# Shaping a minibinder for an ArsR family regulator

A tryptophan sits among the leucines and charged side chains of a largely helical site on our target, a bacterial DNA-binding transcriptional regulator of the ArsR family. We examine mutations in a 63-residue minibinder facing this site. Every structure and binding outcome here is a computer prediction, not a measurement.

Target sequence: MTATVDDVFAALASPVRRDLLRLLLDGERTVNDLAAHFAMARPSVSEHLRVLRETGLVAETRHGRERRYRLEPGPLMGLADWLHPYERFWRRKLADLRTVLDEEDDS

Starting binder: SSRRLIEILRREPGIPPGLLEVWIEAARERGEEPSPETFESTMEDLRRFLRDAEREHRRRYGQ

In silico complex, binder last:
Amino acid sequence: MTATVDDVFAALASPVRRDLLRLLLDGERTVNDLAAHFAMARPSVSEHLRVLRETGLVAETRHGRERRYRLEPGPLMGLADWLHPYERFWRRKLADLRTVLDEEDDS
Amino acid sequence: SSRRLIEILRREPGIPPGLLEVWIEAARERGEEPSPETFESTMEDLRRFLRDAEREHRRRYGQ
């Protein structure tokens, strides 16, 4: 709840963390289920999940010894609205920058 | 070069600093240099993910 836009973007910087969130789009999953999708050790997946939980992007529930995670999309909703006006602007701008960068590299 | 591109983007008004960091880190984790192409693909992946999350939120809460 206290995460800033920059904190959320920092959490989303990792492709692993984005993949974890994508897996949770379909419903909650256990750590074991999530870890099965990656070539890294389970404690490494747990560390990524801790970062996501601290940012407010996932919630954890316990069923005995089992921990289940679900996506909390609230912090993401402001980002979608925030990014929308940039989409068409940045496609044009990046094309222009590519031309400028190629010319400067040739110099 | 990627440094020149990053310098230009840091000076552009309206670019969120956190968004630039998403792009740089994504390229680094893939072993790629940041480029206009990697920026576009990272933005498209992030945008698609955010749309999917919004759709799931609407499905879950009836909106």
């Amino acid at each position: 709840m206290t995460a800033t836009v920059d904190d959320v973007f920092a959490a989303l910087a990792s492709p692993v963390r984005r993949d974890l969130l994508r897996l949770l789009l379909d419903g909650e999953r256990t750590v074991n289920d999530l870890a099965a999708h990656f070539a890294m050790a389970r404690p490494s997946v747990s560390e990524h999940l801790r970062v996501l939980r601290e940012t407010g992007l996932v919630a954890e529930t316990r069923h005995g010894r089992e921990r289940r995670y679900r996506l909390e999309p609230g912090p993401l909703m402001g980002l979608a609205d925030w990014l929308h006006p940039y989409e068409r602007f940045w496609r044009r701008k990046l094309a222009d920058l590519r031309t400028v960068l190629d010319e400067e590299d040739d110099s | 070069s990627s440094r020149r591109l990053i310098e230009i983007l840091r000076r552009e008004p309206g670019i969120p600093p956190g968004l630039l960091e998403v792009w740089i880190e994504a390229a680094r984790e893939r072993g790629e240099e940041p480029s206009p192409e990697t920026f576009e693909s990272t933005m498209e992946d992030l945008r698609r993910f955010l749309r999917d999350a919004e759709r799931e939120h609407r499905r879950r809460y009836g909106q």

That tryptophan is the target's Trp90, initially contacted by binder Leu9, Glu12, Ile15 and Phe39. The binder's long third helix runs past target Leu94, Glu87, Leu83 and Leu76. All mutations are in the binder, and each variant is compared with the template, the best design so far.

## Arginine 47 to histidine

Predicted binding strength for the His47 variant seems level with the template. In the third helix, Arg47 forms a salt bridge with target Glu87. Histidine substitutes a hydrogen bond and packs against target Ala80 and Leu83, apparently an even trade. The template stays.

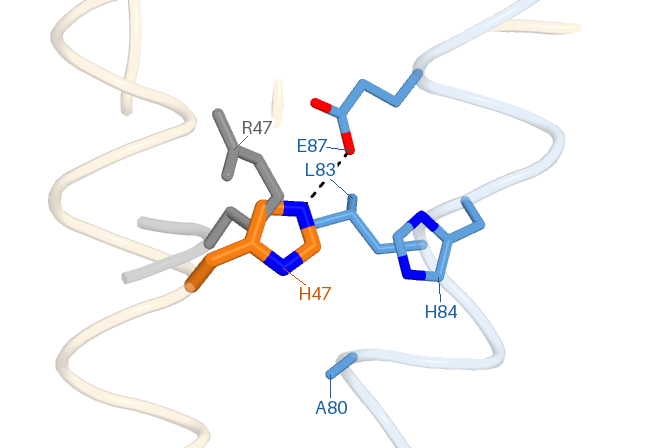
Arginine 47 to histidine near target Glu87, with the old side chain gray, the new one orange and target residues blue. Here and below, any dashes link polar atoms that lie close in one sampled model; the text goes by what most predictions agree on, which may be fewer bonds.

## Isoleucine 15 to valine, leucine 19 to isoleucine

The Val15/Ile19 pair of mutations is predicted to spare affinity. Loop residue 15 still touches target Trp90, while residue 19, in the second helix, keeps target Phe9 but loses Leu83. Both remain hydrophobic, which probably explains the tolerance. Neither is carried forward.

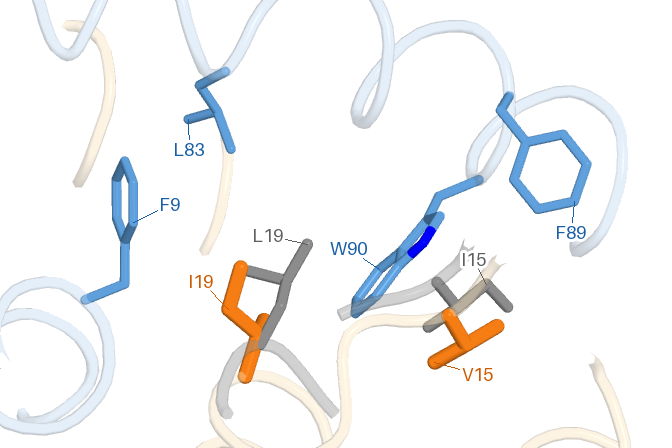
Isoleucine 15 to valine and leucine 19 to isoleucine, with target Phe9, Leu83 and Trp90.

## Arginine 4 to tyrosine, glycine 18 to asparagine, glutamate 54 to valine

What Tyr4, Asn18 and Val54 do together is reduce predicted binding. In the template, Arg4 pairs with target Glu104, Gly18 grazes target Asp6 and Phe9, and Glu54 rests on target Met77. The variant has no reliable placement, so we cannot assign blame, and we discard it.

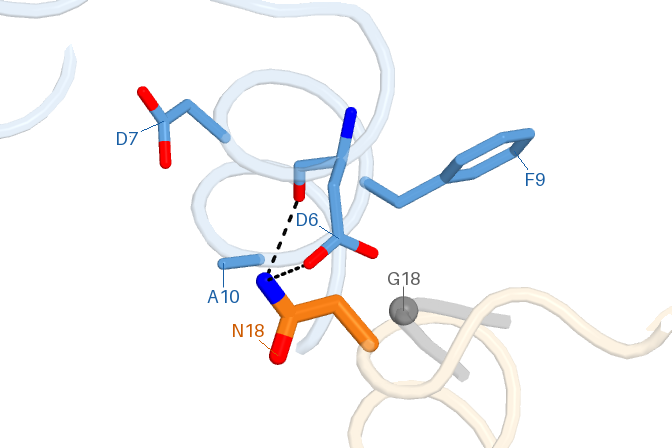
Glycine 18 to asparagine beside target Asp6 and Phe9.

## Leucine 5 to proline, aspartate 45 to methionine, leucine 50 to phenylalanine

The computed call for Pro5, Met45 and Phe50 is a large gain. In the third helix, Phe50 keeps leucine's contacts with target Leu76, Leu79 and Ala80 and reaches Leu83, which binder Leu19 and Leu46 release. Met45 lies against target Arg18, which aspartate hardly reached. Pro5, in the first helix, keeps target Leu97 but loses Leu101.

Elsewhere, binder Glu29 gains a salt bridge to target Arg18. Fuller hydrophobic coverage is a plausible explanation, but the three mutations share the credit. This becomes the template.

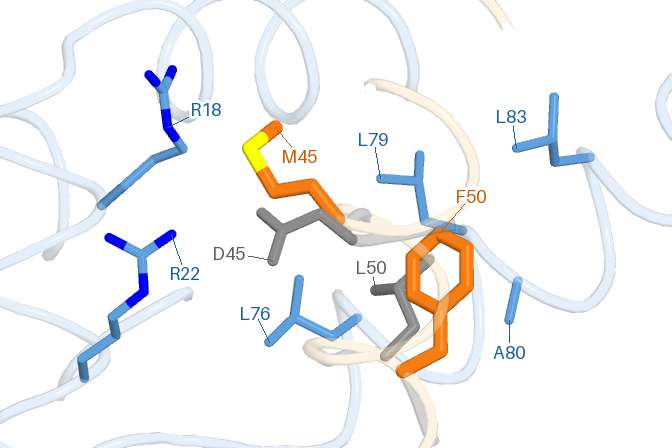
Leucine 50 to phenylalanine and aspartate 45 to methionine, with target Arg18, Leu76 and Leu83.

## Proline 17 to serine, arginine 47 to proline

The modelled grip of the Ser17/Pro47 variant loosens sharply. Residue 17 only brushes target Asp6 either way. Pro47 touches target Leu83 but gives up the Glu87 salt bridge. Since histidine was tolerated here, helix distortion by proline, which lacks a backbone hydrogen-bond donor, is a likelier cause than lost charge. We keep the template.

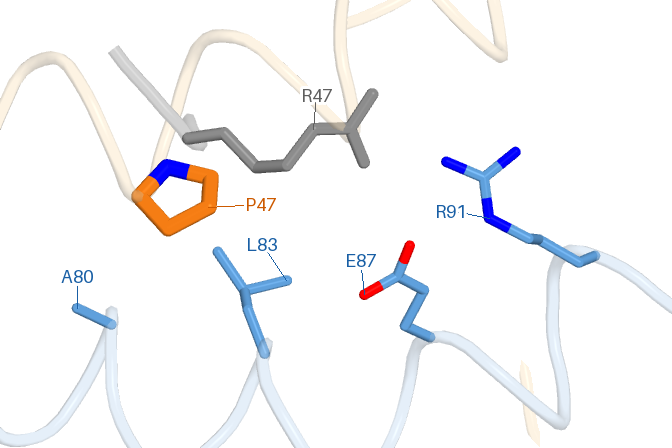
Arginine 47 to proline, with target Leu83 and Glu87.

## Serine 1 to tyrosine, proline 16 to glycine, glycine 18 to glutamine

Predicted binding for the Tyr1/Gly16/Gln18 variant seems far weaker than for the template, and no dependable pose emerges. Ser1 had no lasting contact, but Pro16 packed against target Asp6, Phe9 and Trp82, and the Gly18 backbone hydrogen-bonded to Asp6. Loosening the loop or crowding that close approach might be responsible. The variant is dropped.

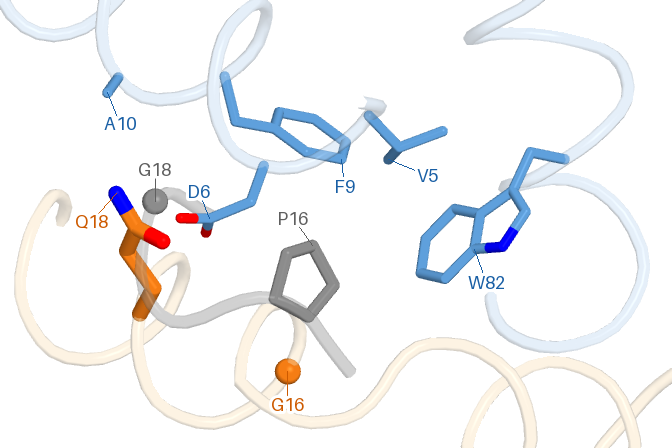
Proline 16 to glycine and glycine 18 to glutamine, laid onto the template's pose near target Asp6, Phe9 and Trp82.

## Proline 16 to valine, methionine 45 to glutamate, phenylalanine 50 to tyrosine

The Val16, Glu45 and Tyr50 mutations severely compromise predicted affinity, leaving the pose uncertain. They remove the proline against target Trp82, replace the methionine on target Arg18, and may push a hydroxyl among the target's leucines. Any could be costly, and none is retained.

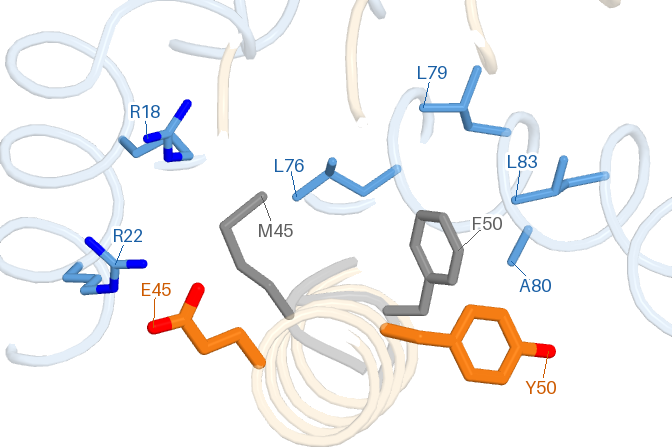
Methionine 45 to glutamate and phenylalanine 50 to tyrosine, laid onto the template's pose near target Arg18, Leu76 and Leu83.

## Glutamate 54 to methionine

What Met54 does is greatly reduce predicted binding, with no trustworthy pose. Glu54 scarcely touches target Met77 in this template, so its contacts do not explain the loss. The template stands.

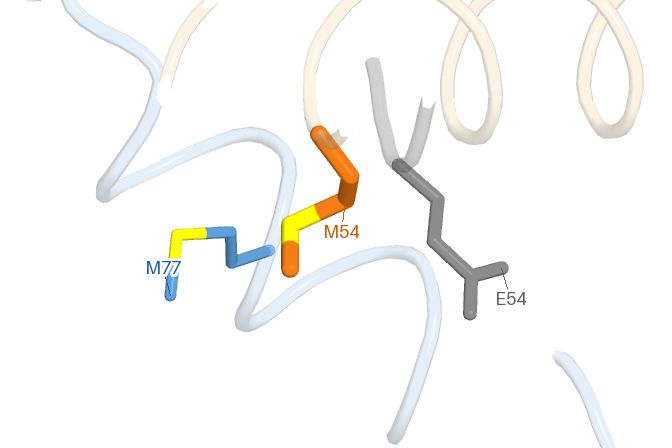
Glutamate 54 to methionine beside target Met77.

## Phenylalanine 49 to methionine, glutamate 54 to arginine

The predicted call for Met49 with Arg54 is a gain. In the third helix, Met49 keeps target Arg18 but gives up phenylalanine's contacts with Leu21 and Arg22. Arg54 packs on target Met77 and forms a salt bridge with Asp81. Offering that aspartate an opposite charge plausibly helps, although neither mutation is tested alone. Both enter the template.

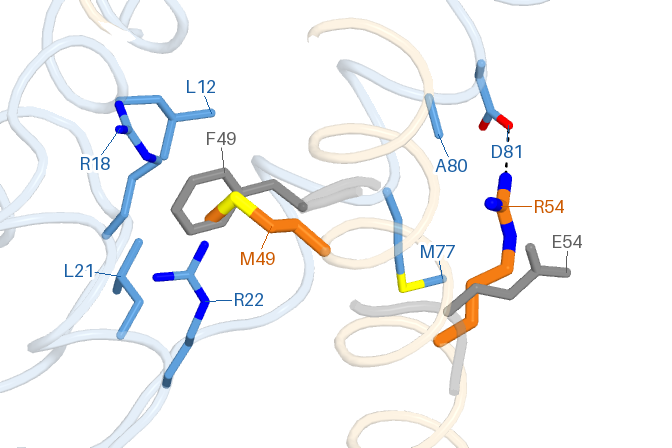
Phenylalanine 49 to methionine and glutamate 54 to arginine, with target Arg18, Met77 and Asp81.

## Isoleucine 15 to tyrosine

The modelled grip of the Tyr15 variant loosens greatly. Isoleucine packs against target Trp90, whereas tyrosine hardly meets it, and binder Arg4, Pro16 and Arg54 each lose a contact. With valine tolerated earlier, this loop position seems to suit a compact aliphatic side chain. Ile15 stays.

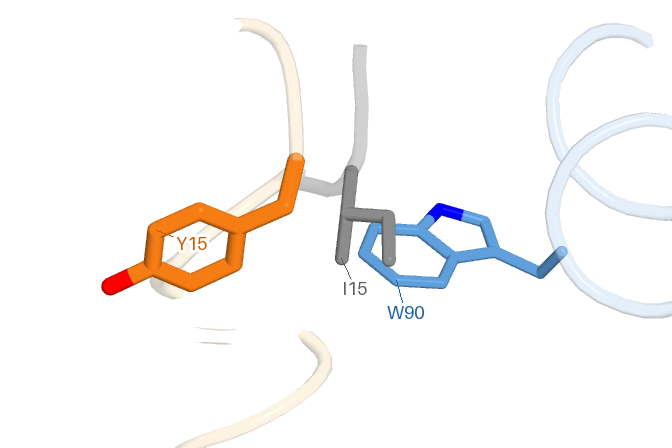
Isoleucine 15 to tyrosine at target Trp90, with the old binder laid onto the new pose.

## Methionine 43 to tyrosine, arginine 47 to tyrosine, arginine 54 to tryptophan

Computed binding strength for the Tyr43/Tyr47/Trp54 variant seems far below the template's, and its placement is unresolved. The replaced residues contacted target Leu83, Glu87 and Asp81, respectively. Three large rings along one helix may be too bulky, and two salt-bridging arginines are gone. We set it aside.

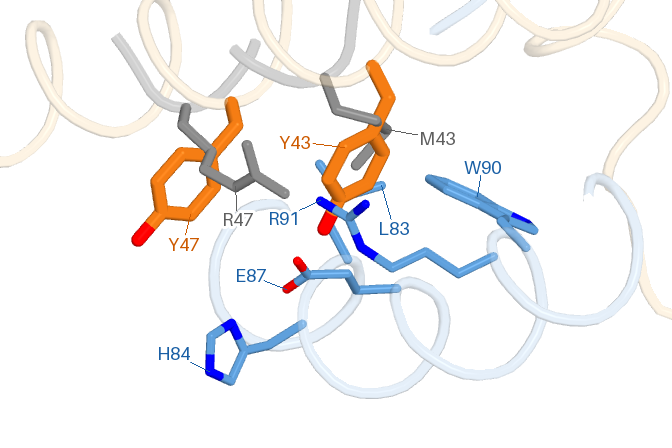
Methionine 43 and arginine 47 to tyrosine, with target Leu83, Glu87 and Trp90.

## Valine 22 to leucine, glutamate 25 to tryptophan

The Leu22 and Trp25 mutations strongly compromise predicted affinity. In the second helix, residue 22 keeps target Leu12 and Ala13 but loses Phe9, while Trp25 touches only Ala13, as glutamate did. Binder Pro5 and Pro16 also lose contacts, suggesting that the added bulk shifts the binder. Neither mutation is kept.

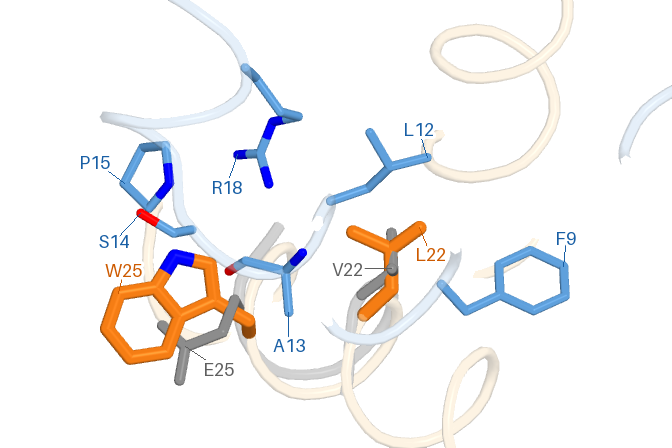
Valine 22 to leucine and glutamate 25 to tryptophan, with target Phe9, Leu12 and Ala13.

## Glutamate 29 to isoleucine

What Ile29 does is sharply reduce modelled binding. This second-helix position still touches target Pro15, but its salt bridge with target Arg18 disappears, as does the contact of binder Pro16 with target Asp6. The charge pair therefore appears important, and Glu29 stays.

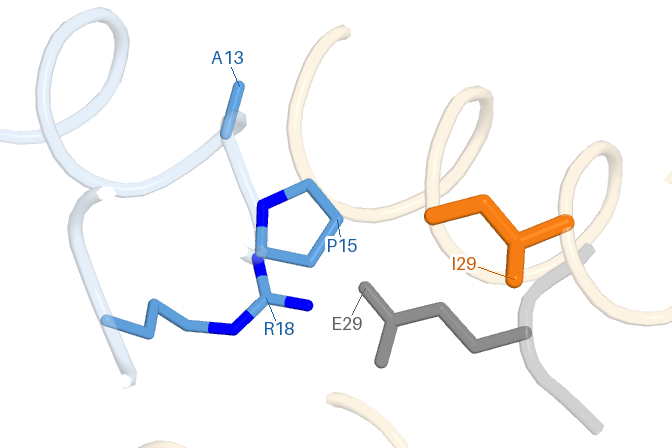
Glutamate 29 to isoleucine, with target Pro15 and Arg18.

## Phenylalanine 50 to valine, arginine 54 to tyrosine

The predicted call for Val50 with Tyr54 is no change. Valine keeps target Ala80 but loses all three leucines. Tyr54 trades the salt bridge with target Asp81 for packing on Ala80, while keeping Met77. New contacts elsewhere, including binder Leu46 on target Phe9, may compensate. The template stays, but neither Phe50 nor Arg54 looks indispensable.

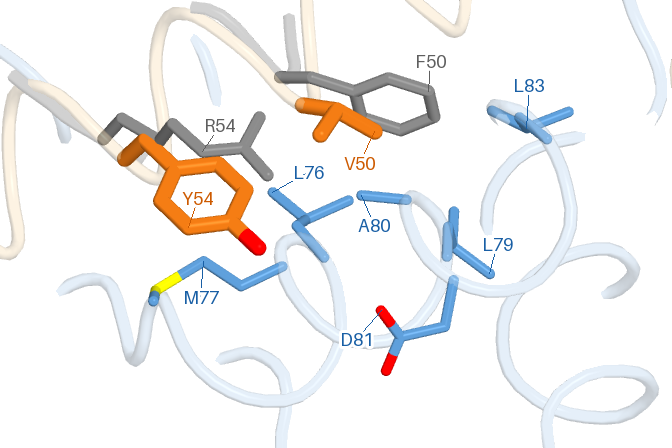
Phenylalanine 50 to valine and arginine 54 to tyrosine, with target Leu76, Met77, Ala80 and Asp81.

## Proline 36 to threonine, glutamate 40 to aspartate

The computed grip of the Thr36/Asp40 variant tightens. Both positions, early in the third helix, keep their partners: 36 packs on target Leu94, and 40 pairs with target Arg91. Binder Leu9 moves from target Leu97 to Trp90 and Leu94, and binder Glu12 gains target Phe89, while Arg4 and Pro5 lose contacts. The benefit may come from this resettling. Both mutations join the template.

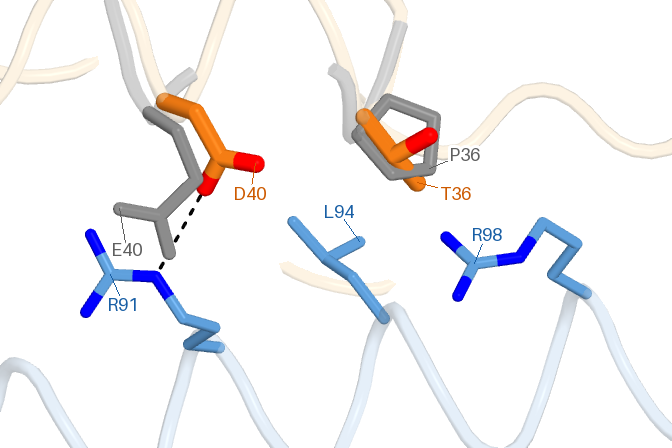
Proline 36 to threonine and glutamate 40 to aspartate, with target Arg91 and Leu94.

## Arginine 47 to histidine, on the updated template

Predicted binding strength for the His47 variant seems higher than for the template. Here Arg47 pairs with target Glu87 but also lies near the positive target Arg91. Histidine, usually uncharged, hydrogen-bonds to Glu87 and packs against it, and binder Met43 gains contact with Arg91.

Relief of repulsion could explain the gain, since that close approach of like charges is not seen in the starting design, where this mutation was neutral. A mutation's value depends on its surroundings. His47 is kept.

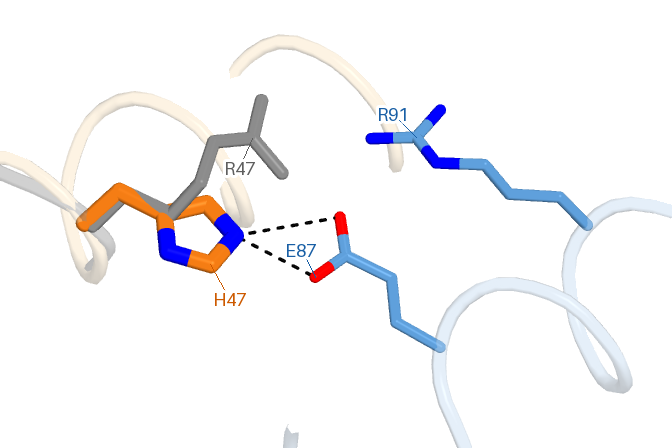
Arginine 47 to histidine, with target Glu87 and Arg91.

## What the target wants from a binder

This last variant is the best overall, with a confidently modelled interface and predicted binding far stronger than at the start. It carries Pro5, Thr36, Asp40, Met43's new neighbours Met45 and His47, and further along Met49, Phe50 and Arg54.

Final binder: SSRRPIEILRREPGIPPGLLEVWIEAARERGEEPSTETFDSTMEMLHRMFRDARREHRRRYGQ

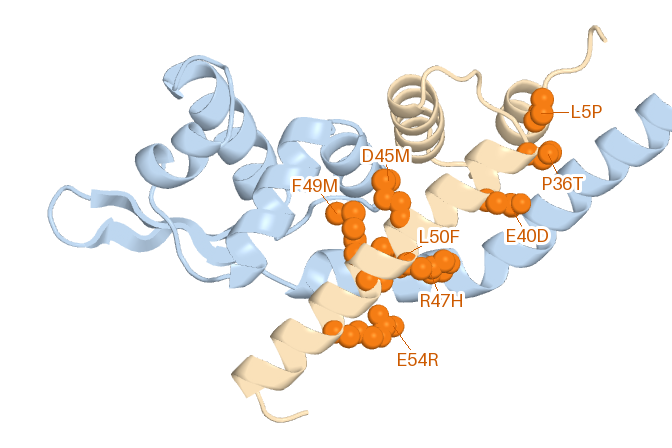
The final complex, with the target pale blue, the binder pale orange and side chains that differ from the start as orange spheres.

The predictions favor hydrophobic cover for target Trp90 and Leu94, supplied by binder Leu9, Phe39 and a compact aliphatic residue at 15. Binder Pro16, Leu19 and Val22 cover target Phe9, with Gly18 close to target Asp6. Phe50 spans target Leu76, Leu79 and Leu83, although valine serves when accompanied by Tyr54.

Around this core, they favor matched polar partners: binder Glu29 for target Arg18, Asp40 for target Arg91, His47 for target Glu87, and Arg54 for target Asp81.

They disfavor tyrosine at binder position 15, methionine at 54 and loss of the acid at 29. Less certainly, because these mutations come in groups, they argue against replacing Pro16 or Gly18, enlarging 22 and 25, placing proline at 47, and crowding the third helix with aromatic rings.